Engineer: An isoleucine on a loop of our target, Inhibitor I9 domain-containing protein, rests against the second and third helices of a 94-residue minibinder.

The target sequence is: MKPATLLFGALALIPSALAVGQTKSAIVWFEDPSTPDSVINEAKNSIIAAGGKITHVYNIIKGFAVVAPETALASVQALGDGHSIRVEEDEVVSINDGM

The starting binder is: SMMKRLVTRLRNAVRGFAPSVAISKRAFILFAHAPDLIERIVDDKSLSVEEKKEKIRKVLDELDDFLKETEQYKNNPNYKEIAEVVKEMRVLVQ

Predicted complex (target, then binder):
Amino acid sequence: MKPATLLFGALALIPSALAVGQTKSAIVWFEDPSTPDSVINEAKNSIIAAGGKITHVYNIIKGFAVVAPETALASVQALGDGHSIRVEEDEVVSINDGM
Amino acid sequence: SMMKRLVTRLRNAVRGFAPSVAISKRAFILFAHAPDLIERIVDDKSLSVEEKKEKIRKVLDELDDFLKETEQYKNNPNYKEIAEVVKEMRVLVQ
């Protein structure tokens, strides 16, 4: 008879969805085509250390796709200020044109 | 050249496709960069013909992945043009 009370209490603490629940799909890339692999690898490691995952490394661009918390994306953006790094969250574009 | 004409067709089709459909920003960025990369490969004097073909095949493989991701739009005229240009480019790099 007490399991419902515990579940009720846990539900009242729904702070876990707030903590890092904003996981985003994003692309991280470097606009400078001469960017060394070591710099790209540093950015990948920063994402992993901050709790993200690298989902694909691209040939078309010097960059990679991630699934990562917003805090990880902000950290890698700050890391790359001197290297023309771009971080673009994966959002639907032209949704208003799709009508 | 034939490849540069195909690059122009690809660029035009991508510009028509991306605004007219709902796709991820990732797909949009990769479609937008592919024509420029192919053109740079074609113009790269440091690469042999076979090296150029191999690099372009890898780009085409990534484009096919994004065509599969956007297959719901297969009847869109710009989707069809992208798919056709990819097919024609593959013939040139066989």

Analyst: Every structure and outcome here comes from a model, and none has been checked by experiment. Each trial makes one swap in the baseline, the best binder so far, and only an improvement is carried forward.

Engineer: Binder Leu37, in the second helix, touches target Ile60. Does leucine 37 to alanine favour or disfavour binding?

Analyst: It is predicted to favour binding greatly, and becomes the baseline. Ala37 still touches Ile60, while binder Val59 reaches target Asn59 and binder Glu62 gains a hydrogen bond to target His56. The smaller side chain may let the target loop settle closer.

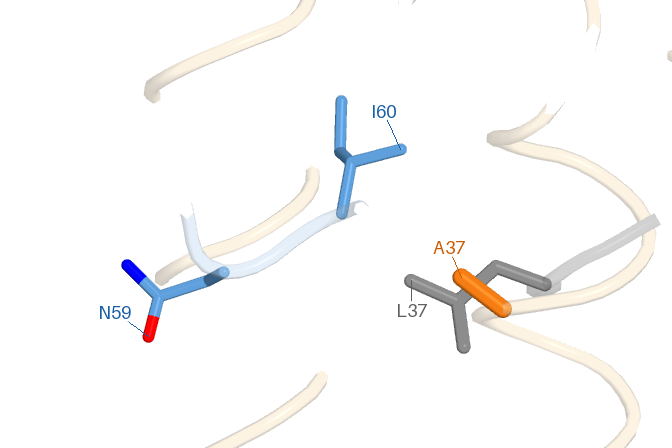
Leucine 37 to alanine near target Asn59 and Ile60, with the old side chain gray, the new one orange and target residues blue. Throughout, dashed lines are the polar contacts of just the one model drawn; a bond that most other predictions lack is treated as absent in the text.

Engineer: In the same helix, Ile29 lies against target Ile27, Trp29 and Glu88. With isoleucine 29 to tyrosine, would binding suffer?

Analyst: Yes, predicted binding suffers, so isoleucine stays. Tyr29 keeps only the Glu88 contact. Its large ring probably fits poorly against the nonpolar surface of Ile27 and Trp29.

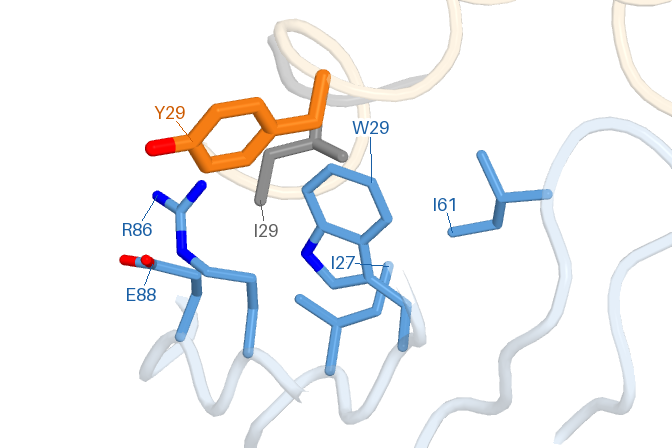
Isoleucine 29 to tyrosine, with target Ile27, Trp29 and Glu88.

Engineer: Ala22, in a binder loop, has no lasting target contact. Is it true, as my colleague thinks, that alanine 22 to asparagine weakens binding?

Analyst: No, modelled binding is comparable. Asparagine finds no steady partner either, so its amide seems to add nothing.

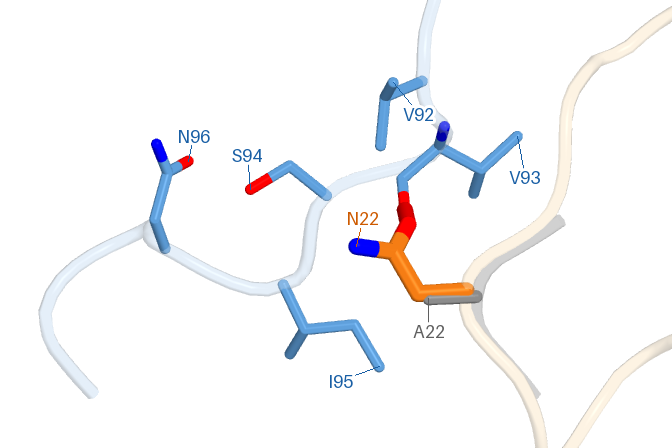
Alanine 22 to asparagine, with target Val92, Val93 and Ser94.

Engineer: Ala18, in the binder's first helix, also lacks a steady contact. What would you expect from alanine 18 to leucine?

Analyst: Stronger predicted binding, so Leu18 joins the baseline. It has no stable target contact, leaving the gain unexplained by the interface.

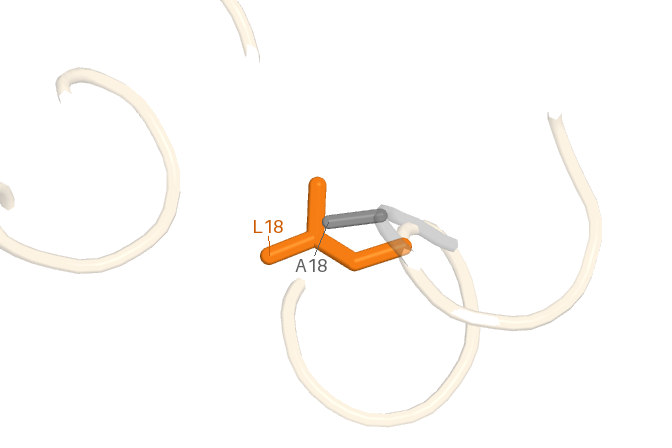
Alanine 18 to leucine, with no target residue close enough to draw.

Engineer: Arg26, in the binder's second helix, touches target Tyr58 and holds target Asp90 through a salt bridge and a backbone hydrogen bond. Comment on arginine 26 to methionine.

Analyst: It disfavours binding in the model. Met26 touches target Ile27, Tyr58, Ala65 and Asp90, and binder Ile29 reaches target Ile61, but both polar links to Asp90 vanish. Extra nonpolar contact apparently cannot replace them.

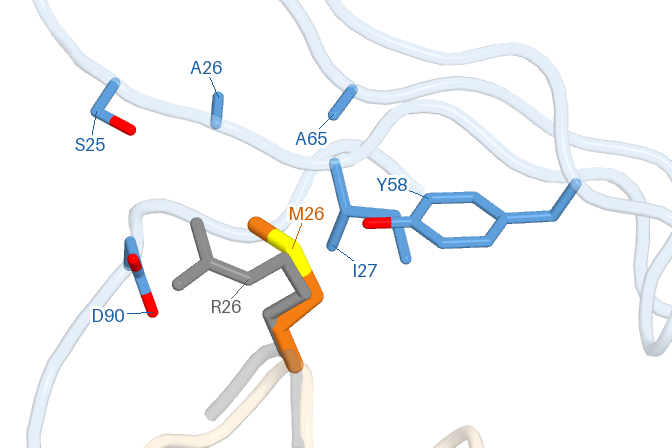
Arginine 26 to methionine, with target Ile27, Tyr58, Ala65 and Asp90.

Engineer: Binder loop residue Ser24 just grazes target Asp90, Glu91 and Val92. Would serine 24 to asparagine hurt binding?

Analyst: No, it is expected to hold steady. Asn24 only brushes Glu91 and Val92, probably too lightly to matter.

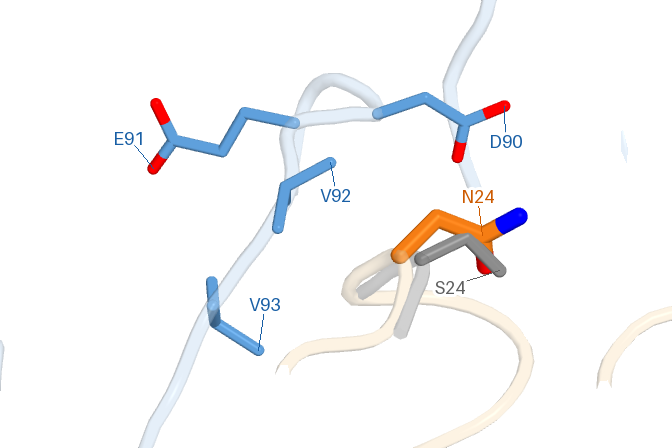
Serine 24 to asparagine, with target Asp90, Glu91 and Val92.

Engineer: Ser20, in the binder's first helix, has no regular target partner. My colleague expects poorer binding from serine 20 to threonine. Do you?

Analyst: No, computed binding is similar. Threonine likewise makes no lasting contact, so its extra methyl group presumably goes unused.

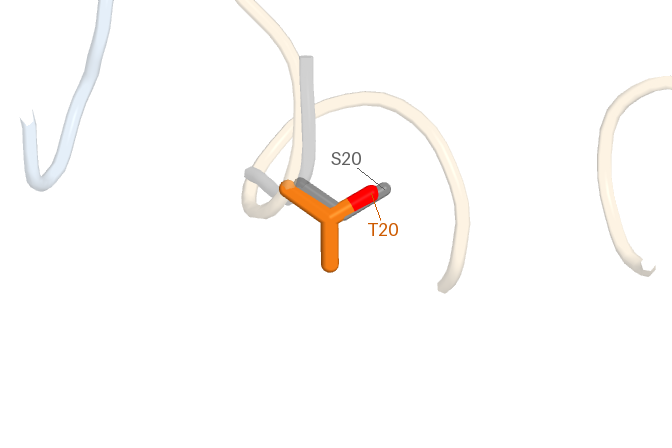
Serine 20 to threonine, with no target residue near enough to show.

Engineer: Phe28, in the binder's second helix, leans on target Val93 and Met99. What, if anything, would phenylalanine 28 to lysine do?

Analyst: Probably nothing, by the prediction. Lys28 keeps Val93 and loses Met99. The hydrocarbon part of lysine may be enough here, making the ring dispensable.

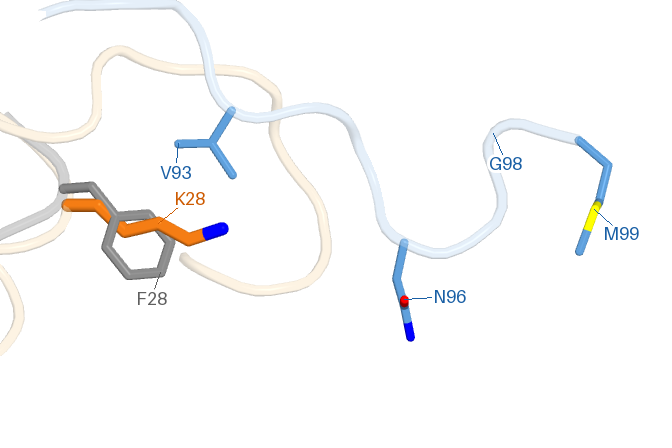
Phenylalanine 28 to lysine, with target Val93 and Met99.

Engineer: Binder loop residue Ile23 forms a backbone-to-backbone hydrogen bond with target Val93. Does isoleucine 23 to tyrosine help or hinder binding?

Analyst: Neither, in the model. Tyr23 has no steady contact, and binder Lys25 loses its backbone bond with target Glu91 and its contact with Val93. Binder Arg26 shifts from target Tyr58 to Ile27. The contacts do not explain why these losses are tolerated.

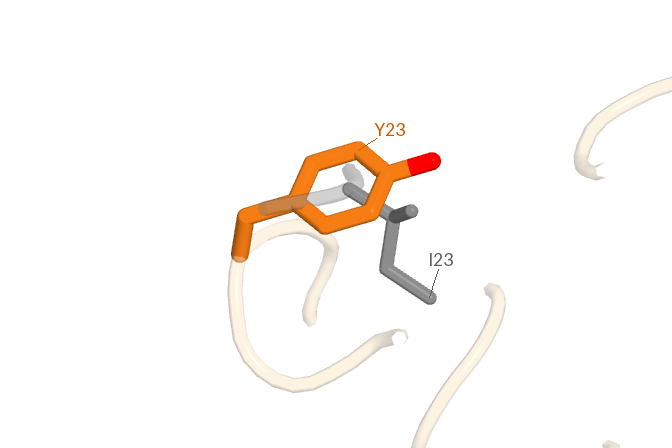
Isoleucine 23 to tyrosine, with no target residue within drawing range.

Engineer: Back to binder Ile29, against target Ile27, Trp29 and Glu88. Would binding suffer with isoleucine 29 to valine?

Analyst: No, predicted binding holds. Val29 keeps Ile27 and Trp29. Elsewhere, binder His33 gains a hydrogen bond to target Glu31, and binder Lys25 stops packing against target Glu91. Set beside tyrosine, valine suggests that Ile27 and Trp29 matter more to this position than Glu88.

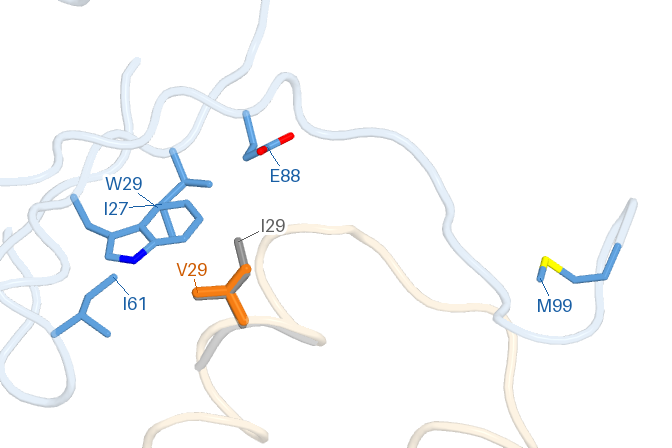
Isoleucine 29 to valine, with target Ile27, Trp29 and Glu88.

Engineer: Next along the binder helix, Leu30 nestles against target Tyr58, Ile60 and Ile61. Is my colleague right that leucine 30 to phenylalanine weakens binding?

Analyst: Yes, the predicted loss is large. Phe30 touches the same residues and binder Arg26 gains target Ile27, but binder Val59 loses target Asn59. The rigid ring may be too bulky for the loop to seat properly.

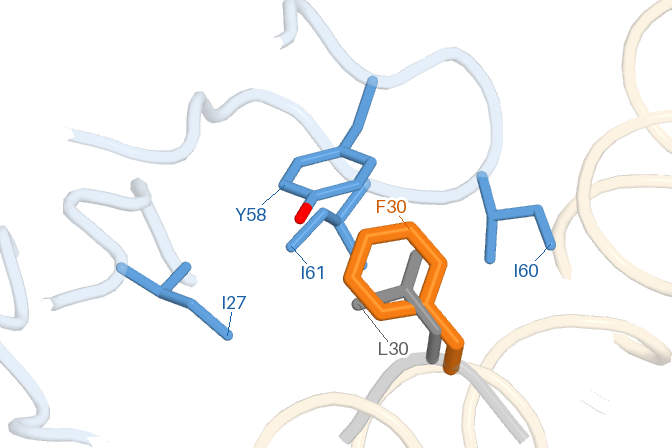
Leucine 30 to phenylalanine, with target Tyr58, Ile60 and Ile61.

Engineer: Binder Ser24 still skims target Asp90, Glu91 and Val92. What do you expect of serine 24 to lysine?

Analyst: It strengthens predicted binding and enters the baseline. Lys24 packs against Asp90 and Val92, although binder Glu62 loses its hydrogen bond to target His56. Lysine reaches further than serine or asparagine, and its positive charge may suit this acidic stretch, though it shows no salt bridge.

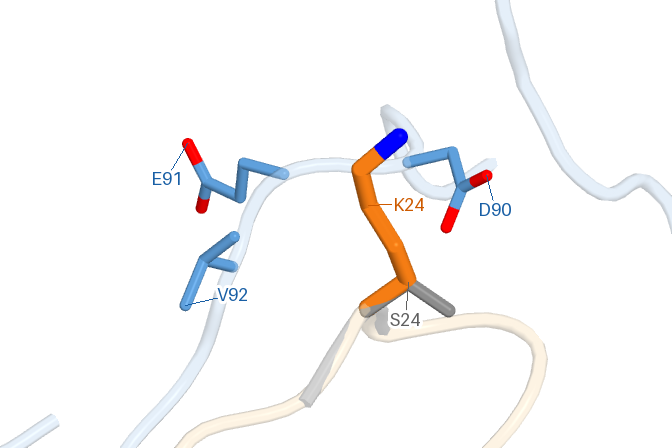
Serine 24 to lysine, with target Asp90, Glu91 and Val92.

Engineer: Glu62, in the binder's third helix, touches target Tyr58, Asn59 and Ile60. It hydrogen-bonds to the backbone of the latter two and to the Asn59 side chain. Is glutamate 62 to alanine favourable or unfavourable?

Analyst: Strongly unfavourable for modelled binding. Ala62 merely grazes target His56. Binder Leu63 loses target Ile60, binder Phe66 loses Tyr58, and binder Arg26 gives up a hydrogen bond to Tyr58 while gaining target Ile27. The carboxylate probably pins the loop where neighbouring side chains can pack around it.

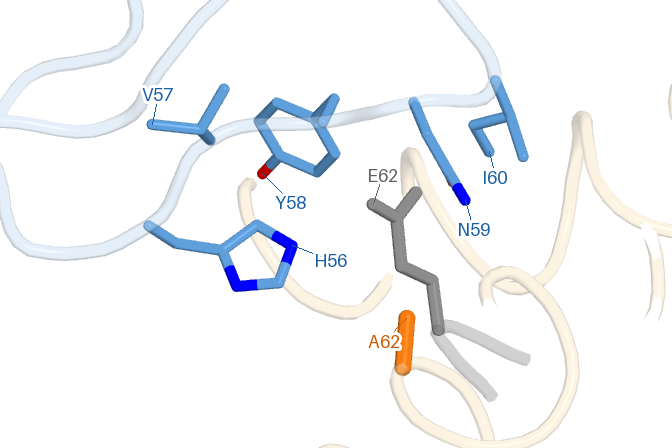
Glutamate 62 to alanine, with target His56, Tyr58, Asn59 and Ile60.

Engineer: Pro19, in the binder's first helix, makes a backbone hydrogen bond to target Asn96. Would proline 19 to tyrosine harm binding?

Analyst: No, computed binding stays level. Tyr19 keeps that bond and adds contact with target Ile95, which appears to contribute little.

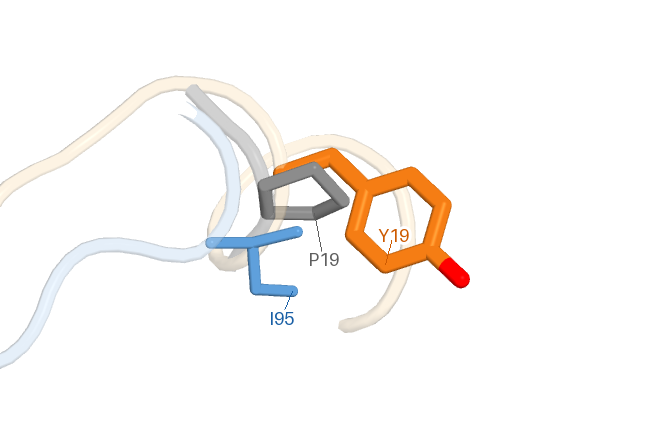
Proline 19 to tyrosine, with target Ile95.

Engineer: Binder Ala22 now brushes target Val92, Val93 and Ser94. My colleague suspects alanine 22 to serine weakens binding. Is that so?

Analyst: No, the predictions are comparable. Ser22 hydrogen-bonds to Ser94, but that may only replace a bond to water. As with asparagine, a polar group here brings no clear benefit.

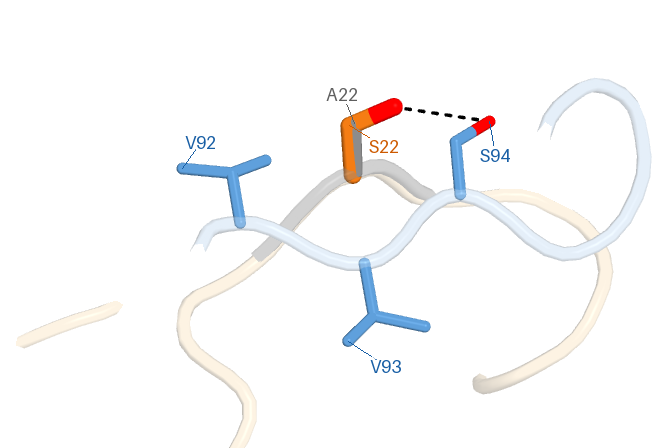
Alanine 22 to serine, with target Val92, Val93 and Ser94.

Engineer: His33, in the binder's second helix, rests on target Trp29 and Ile61. How would histidine 33 to lysine affect binding?

Analyst: No real change is predicted. Lys33 touches both residues, so its long chain can apparently stand in for the ring.

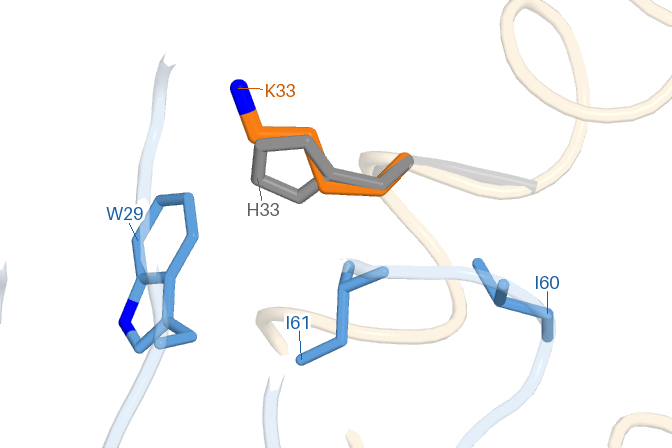
Histidine 33 to lysine, with target Trp29, Ile60 and Ile61.

Engineer: Return to binder Leu30, against target Tyr58, Ile60 and Ile61. Does leucine 30 to glutamate favour or disfavour binding?

Analyst: It sharply disfavours predicted binding. Glu30 keeps Tyr58 and Ile60 but loses Ile61, and binder Arg26 lets go of Tyr58. Binder Lys25 and Arg26 gain target Ile27, and binder Ile29 gains Ile61, without making up the loss. Burying a charge here is probably costly. Together with phenylalanine, this suggests that both shape and nonpolar character count.

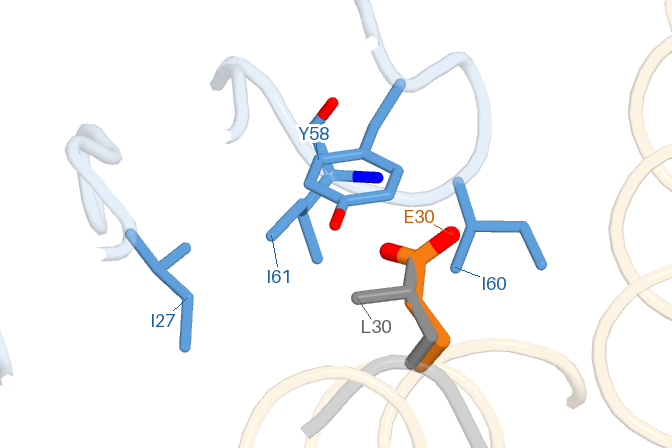
Leucine 30 to glutamate, with target Ile27, Tyr58, Ile60 and Ile61.

Engineer: A helical turn further on, binder Ala34 touches target Ile60. Would binding suffer with alanine 34 to phenylalanine?

Analyst: Yes, severely, according to the model. Phe34 still meets Ile60, but binder Arg40, Lys58 and Leu63 lose target Pro33, Asn59 and Ile60, respectively. The ring likely wedges the surfaces apart, echoing the preference for a small residue at binder position 37.

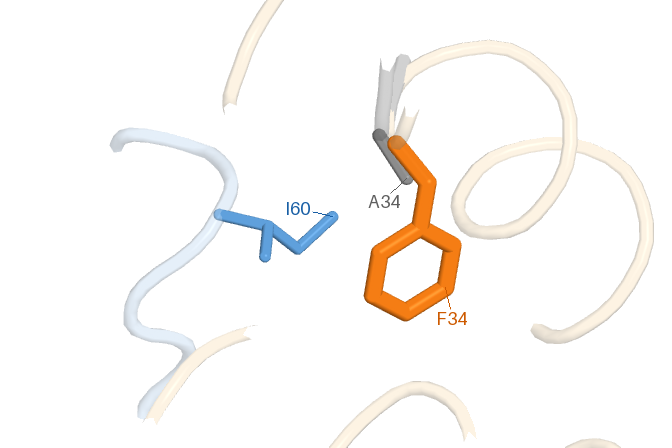
Alanine 34 to phenylalanine, with target Ile60.

Engineer: Binder Lys24 lies against target Asp90 and Val92. Does lysine 24 to proline weaken binding, as my colleague thinks?

Analyst: Yes, predicted binding is weaker. Pro24 only skims target Asp90, Glu91 and Val92, and binder Arg26 loses its packing and hydrogen bond with target Tyr58 while gaining Ile27. Losing lysine's reach and charge probably hurts, and proline may also constrain the loop.

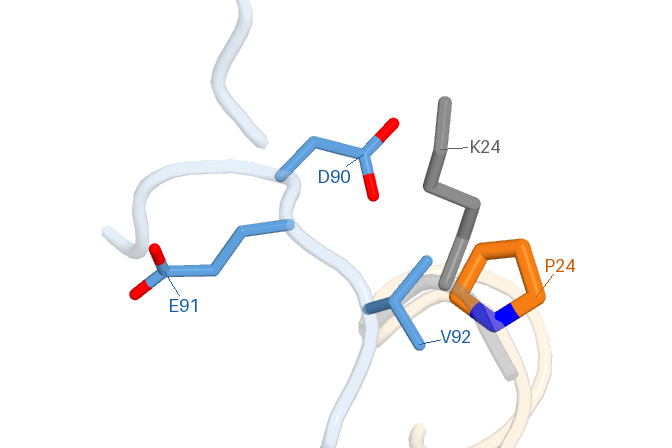
Lysine 24 to proline, with target Asp90, Glu91 and Val92.

Engineer: Which design ranks highest overall?

Analyst: The one combining leucine 37 to alanine, alanine 18 to leucine and serine 24 to lysine. Its predicted binding is far better than the starting binder's, and its interface is modelled with confidence.

Its sequence is: SMMKRLVTRLRNAVRGFLPSVAIKKRAFILFAHAPDAIERIVDDKSLSVEEKKEKIRKVLDELDDFLKETEQYKNNPNYKEIAEVVKEMRVLVQ

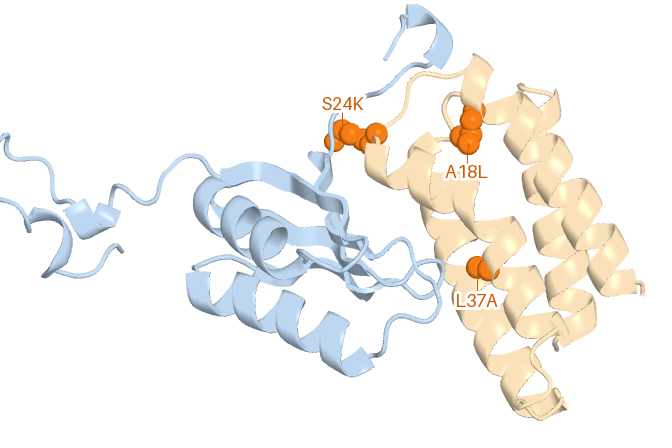
The final complex, with the target pale blue, the binder pale orange and side chains that differ from the start as orange spheres.

Engineer: What does this target want from a binder?

Analyst: The predictions favour a close fit around target Ile60 and its neighbours. On the binder, that means glutamate at 62 to hydrogen-bond with the loop, leucine at 30 for nonpolar packing, and small alanines at 34 and 37. Position 29 suits isoleucine or valine against target Ile27 and Trp29.

Along the target's acidic stretch, they favour positive side chains. Binder Arg26 pairs with target Asp90, and binder Lys24 packs alongside. Binder Lys25 forms salt bridges with target Glu88 and Glu91, though no swap tests it. Leucine is also preferred at binder position 18, for unclear reasons.

Binder positions 19, 20, 22, 23, 28 and 33 tolerate the swaps tried, so an added contact need not improve predicted binding. The predictions argue against aromatic rings at 29, 30 and 34, a negative charge at 30, proline at 24, and giving up the polar links of Arg26 or Glu62.